User: What is the target, and where does the binder sit?

Reply: It is a bacterial CRISPR-associated protein, possibly just one domain. The site runs along a β-strand near its N-terminus and takes in neighboring strands and loops. All structures and binding outcomes here are computed, with no measurements behind them.

User: Here is the target: MKRHLNTLFVTTQGAYLAKEGETVVVKVEGEVKLTIPVHTLGGIVCFGQVSCSPYLMGFCAEKEVAISFLTETGDFLAKVQGPVSGNVLLRREQYRS

And the starting 74-residue minibinder: MSKIRALEAFAESESGETTIKMIVFGDKEEIERILKIMLKKLEKYLEEEEDEEYKEYIKIQIEIIEELEKKVKQ

Structure prediction before any mutation:
């Protein structure tokens, strides 16, 4: 089975990533500078002062496209990933001994 | 301020079963900086990795970053 591991790295400080339909758009000073269909990506990595909308986070999580946030020097800050099961009221099975 | 650009490069595994592609968005100085950071991390990962398949993936990513370093200077 062929695999495509396509990753978008965004380092423009002040960039804002948003959802437009099924695409990610990268905005700088309110102007769209790049548009990429989310389905072509396996991940997005943001360095420093880069932000994204909750709607993009939700859409990417649904499509299994991880969004990672690093400092300007590459230290890990946070990662957005797919939703947890909707059974938050049920205890998870004990799989640790 | 340098011109903002999007640069890309890709490579395939020896088997052709996996294609890795990187798209980097930033100005020249920003791109050069993160490429150095990524290369340093990948070189450390390569030293620590014992699995031959994962070593290949690390080497492919290093190759892609070296290509991007050439492109950013053009």
């Amino acid at each position: 089975m062929k695999r495509h591991l396509n990753t978008l790295f965004v380092t423009t400080q002040g960039a804002y990533l948003a959802k437009e339909g099924e695409t990610v758009v990268v905005k700088v000073e309110g102007e769209v500078k790049l548009t990429i269909p989310v389905h072509t990506l396996g991940g997005i990595v943001c360095f420093g002062q880069v932000s994204c909308s909750p709607y993009l986070m939700g859409f990417c999580a649904e499509k299994e496209v991880a969004i990672s946030f690093l400092t300007e020097t590459g230290d890990f800050l946070a990662k957005v990933q797919g939703p947890v099961s909707g059974n938050v009221l049920l205890r998870r099975e004990q799989y640790r001994s | 301020m340098s011109k903002i650009r999007a640069l890309e490069a890709f490579a395939e595994s020896e088997s052709g079963e996996t294609t890795i592609k990187m798209i980097v968005f930033g100005d020249k100085e920003e791109i050069e900086r993160i490429l150095k950071i990524m290369l340093k991390k990948l070189e450390k990962y390569l030293e620590e990795e014992e699995d031959e398949e994962y070593k290949e993936y690390i080497k492919i990513q290093i190759e892609i970053i070296e290509e991007l370093e050439k492109k950013v200077k053009q």

Say we engineer F25I/Y54E into the binder. Gain, loss, or no real change?

Reply: A predicted gain, so both substitutions carry forward. The binder's second strand pairs with the target's strand, and Phe25 near its end lies against a largely hydrophobic patch. The smaller Ile25 keeps target Val10, Val26 and Leu34 and adds backbone hydrogen bonding to Thr12, perhaps letting the strands close further. Position 54, in the second helix, has no steady contact either way. Neither substitution is tested alone.

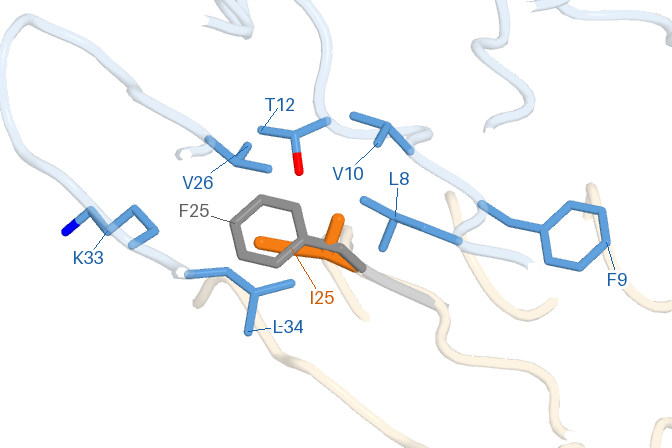
F25I near target Val10, Thr12, Val26 and Leu34, with the old side chain gray, the new one orange and target residues blue. These views use one predicted model apiece and draw its polar contacts as dashes; the text follows the consensus of the predictions, so the two can differ.

User: V24H/I25M: good idea or bad idea?

Reply: Bad idea; predicted binding drops sharply, with no reliable pose. Binder Val24 rests on target Phe9, and Ile25 fills the neighboring patch. Losing two β-branched residues, one to a polar ring, may unsettle the strand.

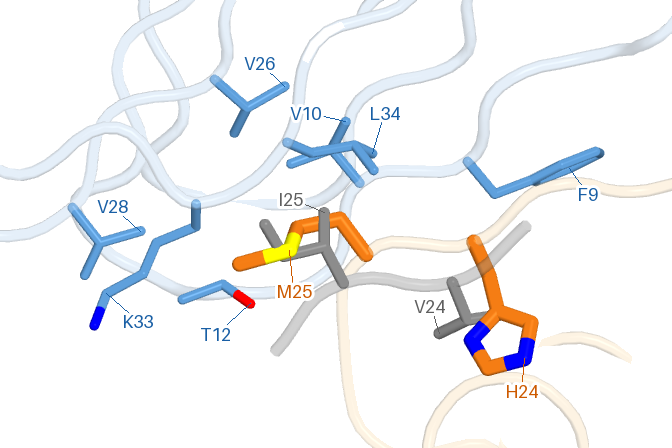
V24H/I25M near target Phe9, Val10, Val26 and Leu34.

User: Is K21R/M22F an upgrade over the best design so far?

Reply: Yes, a predicted upgrade, and both stay. Arg21 keeps lysine's backbone bonds to target Leu5 and Thr7, while Phe22 meets target Phe9 as methionine does. Aromatic packing could help, but the unchanged contacts don't settle the cause.

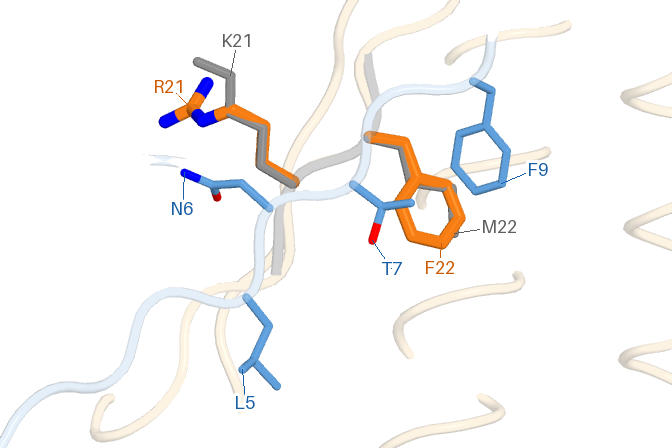
K21R/M22F beside target Leu5, Asn6, Thr7 and Phe9.

User: Suppose we add E17D/R33E. Gain, loss, or no real change?

Reply: No real change is predicted, so neither is kept. Loop residue 17 holds target Arg3 through its backbone, which aspartate does too. Arg33, in the first helix, only grazes target Thr11, Gln13 and Glu72, so Glu33 forfeits little by making no steady contact.

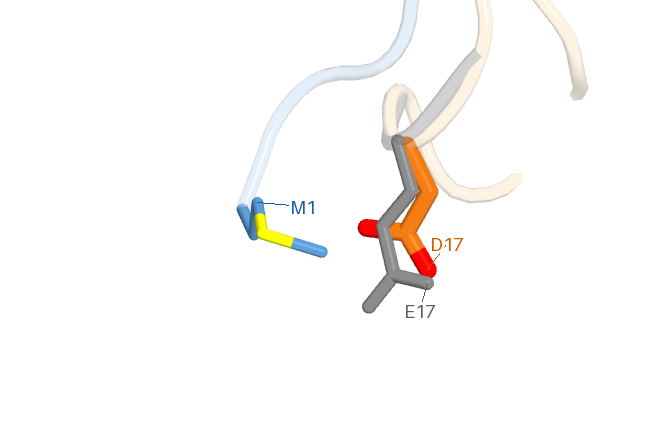
E17D near target Met1, with the old binder laid onto the new pose.

User: E17Q/R21W/I25Q: good idea or bad?

Reply: Bad; predicted binding falls steeply, and no pose is dependable. All three binder positions normally make backbone bonds to the target. Polar Gln25 facing target Val10 and Leu34 is a plausible culprit, though bulky Trp21 could contribute.

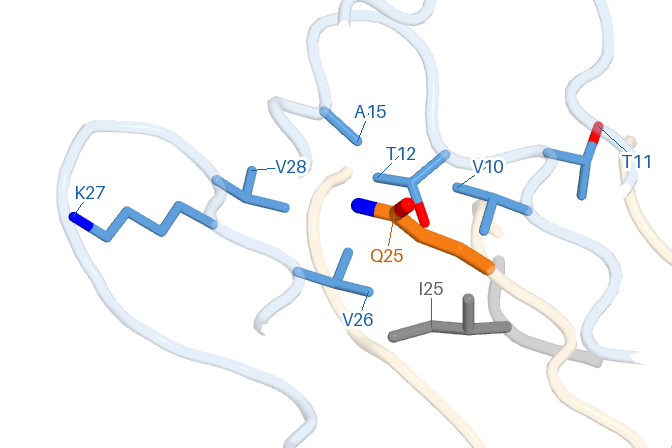
I25Q near target Val10, Val26 and Val28, with the variant laid onto the earlier design's pose.

User: Is F22Y/V24H an upgrade?

Reply: No, a large predicted downgrade. Both new residues still touch target Phe9, and Tyr22 adds Thr7, but binder Met38 loses target Phe47 and binder Lys41 loses its hydrogen bond to target Gly74. Polar groups around Phe9 may displace the first helix.

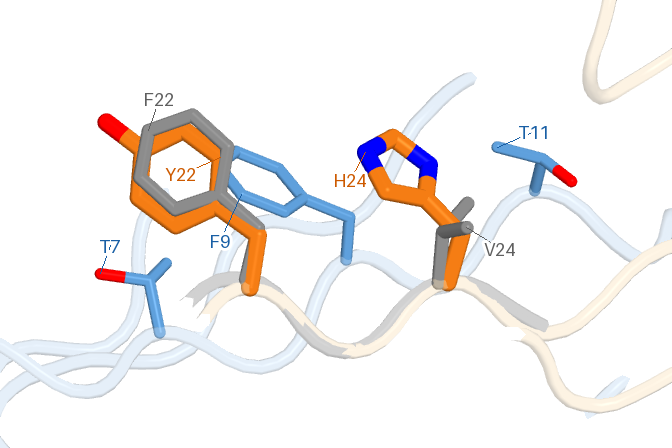
F22Y/V24H around target Thr7, Phe9 and Thr11.

User: Say we introduce V24E/I34V. Gain or loss?

Reply: A large predicted loss, without a trustworthy pose. Valine trims binder Ile34, which lies on target Thr11 and Phe47. The likelier problem is Glu24, which puts a charge where valine covers target Phe9.

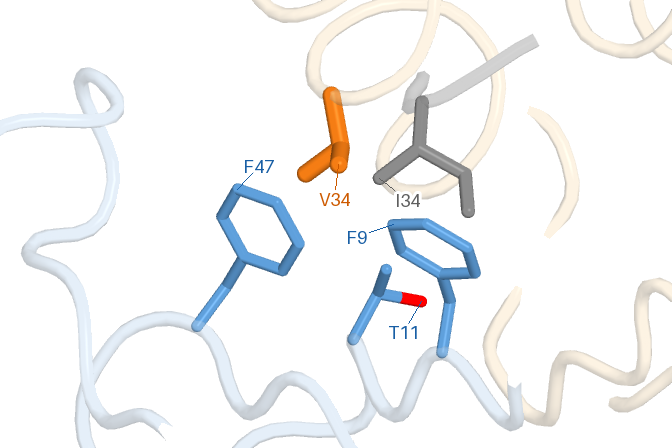
I34V near target Phe9, Thr11 and Phe47.

User: I20Y/I25N/I31E: good idea or bad?

Reply: Bad; expected binding collapses and the pose is uncertain. Binder Ile20 contacts target Leu5, Ile25 covers target Val10 and Leu34, and Ile31 brushes target Thr11. Making all three more polar could harm both interface and fold.

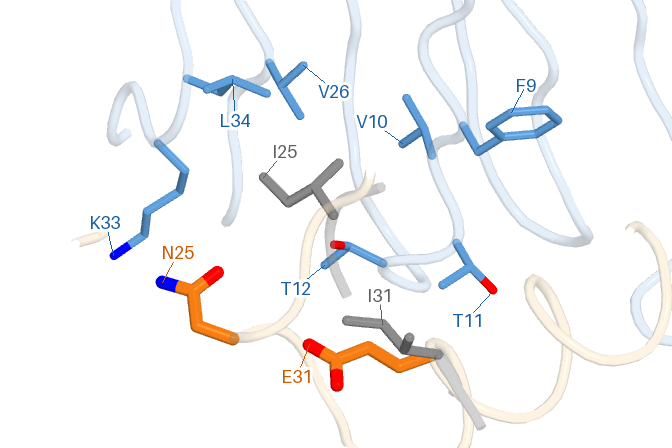
I25N/I31E near target Val10, Thr11 and Leu34, with the variant laid onto the earlier design's pose.

User: Does T18M/I34A/Y57F improve on the best design so far?

Reply: Yes, a predicted upgrade, and all three carry forward. Tyr57 in the second helix only skims target Arg3, whereas Phe57 rests against Arg3 and Leu5, perhaps nestling better without the hydroxyl. Ala34 still reaches target Thr11 and Phe47, while Met18 gives up threonine's contact with Leu5. Binder Thr19 also gains a hydrogen bond to target His4, and binder Phe22 reaches Leu5. The credit cannot be divided.

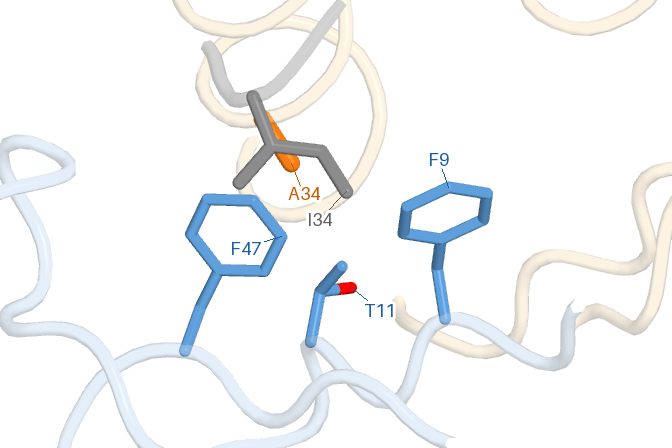
I34A beside target Phe9, Thr11 and Phe47.

User: Now T19S/A34T. Gain, loss, or no real change?

Reply: No real predicted change, so neither is adopted. Ser19 retains the hydrogen bond to target His4 but loses its packing there. Thr34 adds a hydrogen bond to target Thr11, while binder Ile37 slips off target Phe47 and Gly74. These effects may cancel.

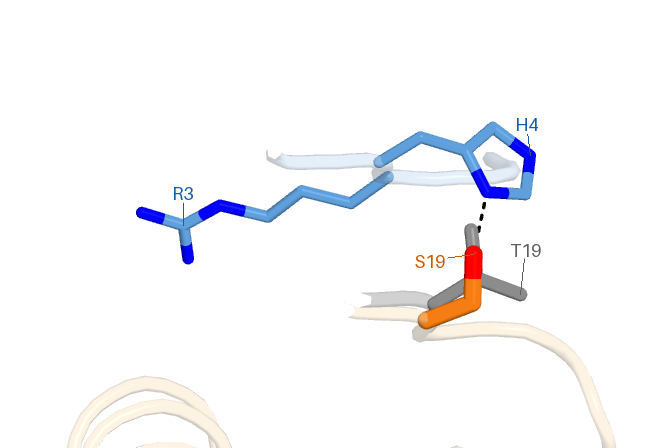
T19S beside target Arg3 and His4.

User: I20M/F57V: good idea or bad?

Reply: Bad; predicted binding drops. Met20 still touches target Leu5, but Val57 seems too short to reach Arg3 or Leu5 as phenylalanine does. Binder Phe22 loses Leu5 too.

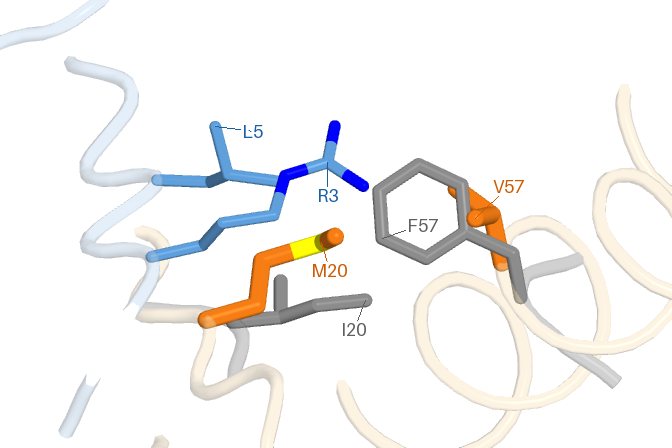
I20M/F57V near target Arg3 and Leu5.

User: Is R21H/F57N an upgrade?

Reply: No, a predicted downgrade. His21 preserves the strand pairing and touches target Asn6, but small, polar Asn57 leaves target Arg3 and Leu5. Binder Glu54 loses a salt bridge it has by now formed with Arg3, and a new one between binder Glu12 and target Lys2 apparently cannot compensate.

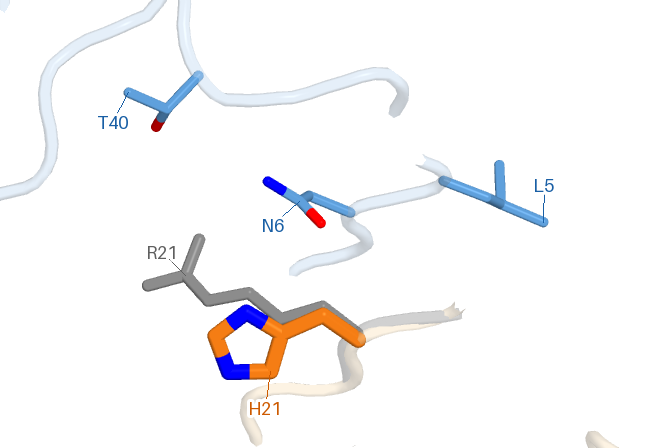
R21H near target Leu5, Asn6 and Thr40.

User: Say we make G26S/F57Y. Gain or loss?

Reply: A large predicted loss, with no convincing pose. Tyr57 restores a hydroxyl by target Arg3 and Leu5, but earlier designs dock with it. Suspicion therefore falls on position 26, where glycine skirts target Thr11 and Thr12 and may allow a backbone shape that serine resists.

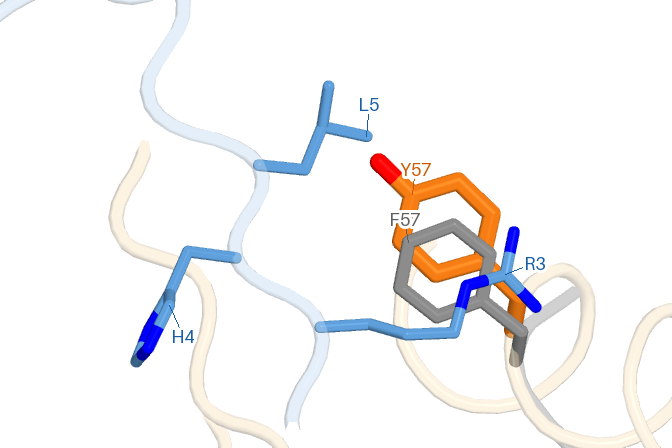
F57Y near target Arg3, His4 and Leu5, with the variant laid onto the earlier design's pose.

User: G16Y/F22W/I37L: good idea or bad?

Reply: Bad; modelled binding weakens. Tyr16 brings its loop only a glancing contact with target Arg3. Trp22 keeps target Phe9 but loses Leu5 and Thr7, and Leu37 keeps target Thr73 but loses Phe47 and Gly74. Shape seems to matter as well as hydrophobicity.

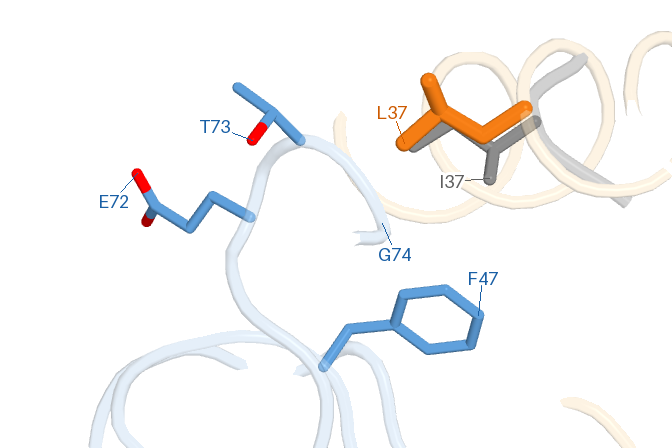
I37L near target Phe47, Glu72, Thr73 and Gly74.

User: Is F22Y/I25F an upgrade?

Reply: No, a predicted downgrade. Tyr22 matches phenylalanine's contacts. Phe25 touches more of the target, including Val28 and Lys33, but loses backbone pairing with Thr12, while binder Ile4 loses target Thr12 and Lys33. The ring may prop this end open, though Tyr22's hydroxyl could also cost something.

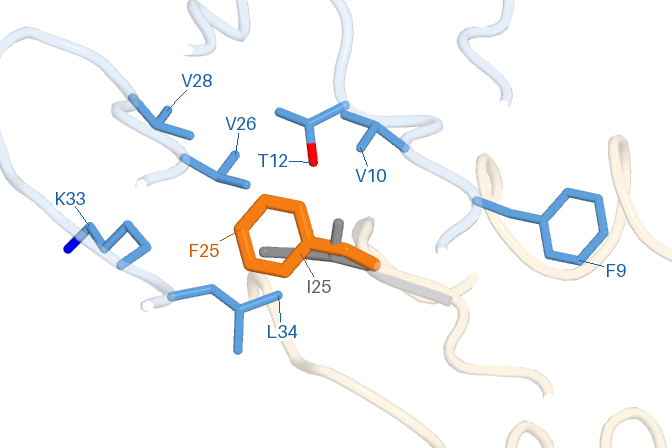
I25F among target Val10, Thr12, Val26, Val28, Lys33 and Leu34.

User: Say we engineer in E17A/I25S. Gain or loss?

Reply: A large predicted loss. Ala17 retains the backbone bond to target Arg3. Ser25 loses pairing with target Thr12 and all packing on Val10, Val26 and Leu34, probably leaving that patch uncovered.

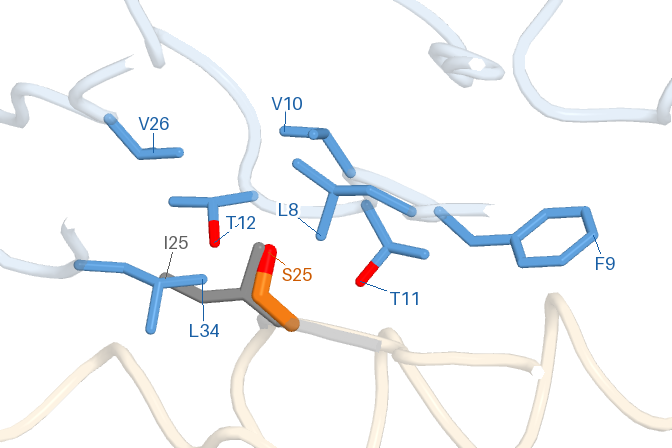
I25S near target Val10, Thr12, Val26 and Leu34.

User: Which design comes out best?

Reply: The one carrying T18M/K21R/M22F/F25I/I34A/Y54E/Y57F, with a confidently modelled interface and far better predicted binding than the start: MSKIRALEAFAESESGEMTIRFIVIGDKEEIERALKIMLKKLEKYLEEEEDEEEKEFIKIQIEIIEELEKKVKQ

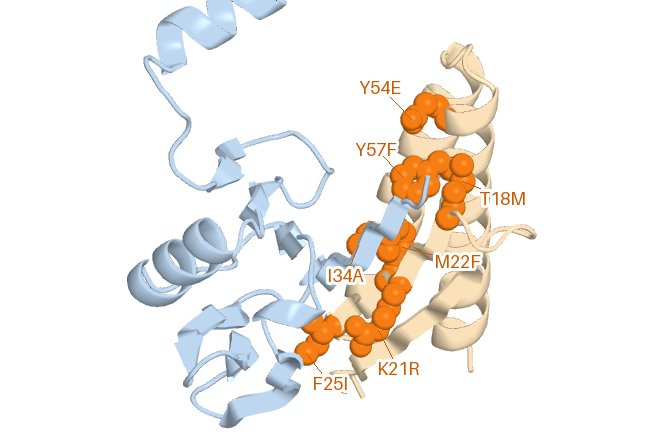
The final complex, with the target pale blue, the binder pale orange and side chains that differ from the start as orange spheres.

User: So what does this target want from a binder?

Reply: The predictions favor a strand whose backbone, across binder residues 17 to 25, pairs with the target from Arg3 to Thr12. Along it they favor Phe22 and Val24 over target Phe9, and Ile25 against target Val10, Val26 and Leu34, followed by Gly26.

From the helices, they favor Ile37 and Met38 on target Phe47, and Phe57 on target Arg3 and Leu5, with Glu54 nearby for a salt bridge. Binder positions 17, 19, 33 and 34 appear more tolerant.

They disfavor polar residues at binder positions 24 and 25, larger rings at 22, an aromatic at 25 and small side chains at 57. Since substitutions always come in groups, each preference is an inference.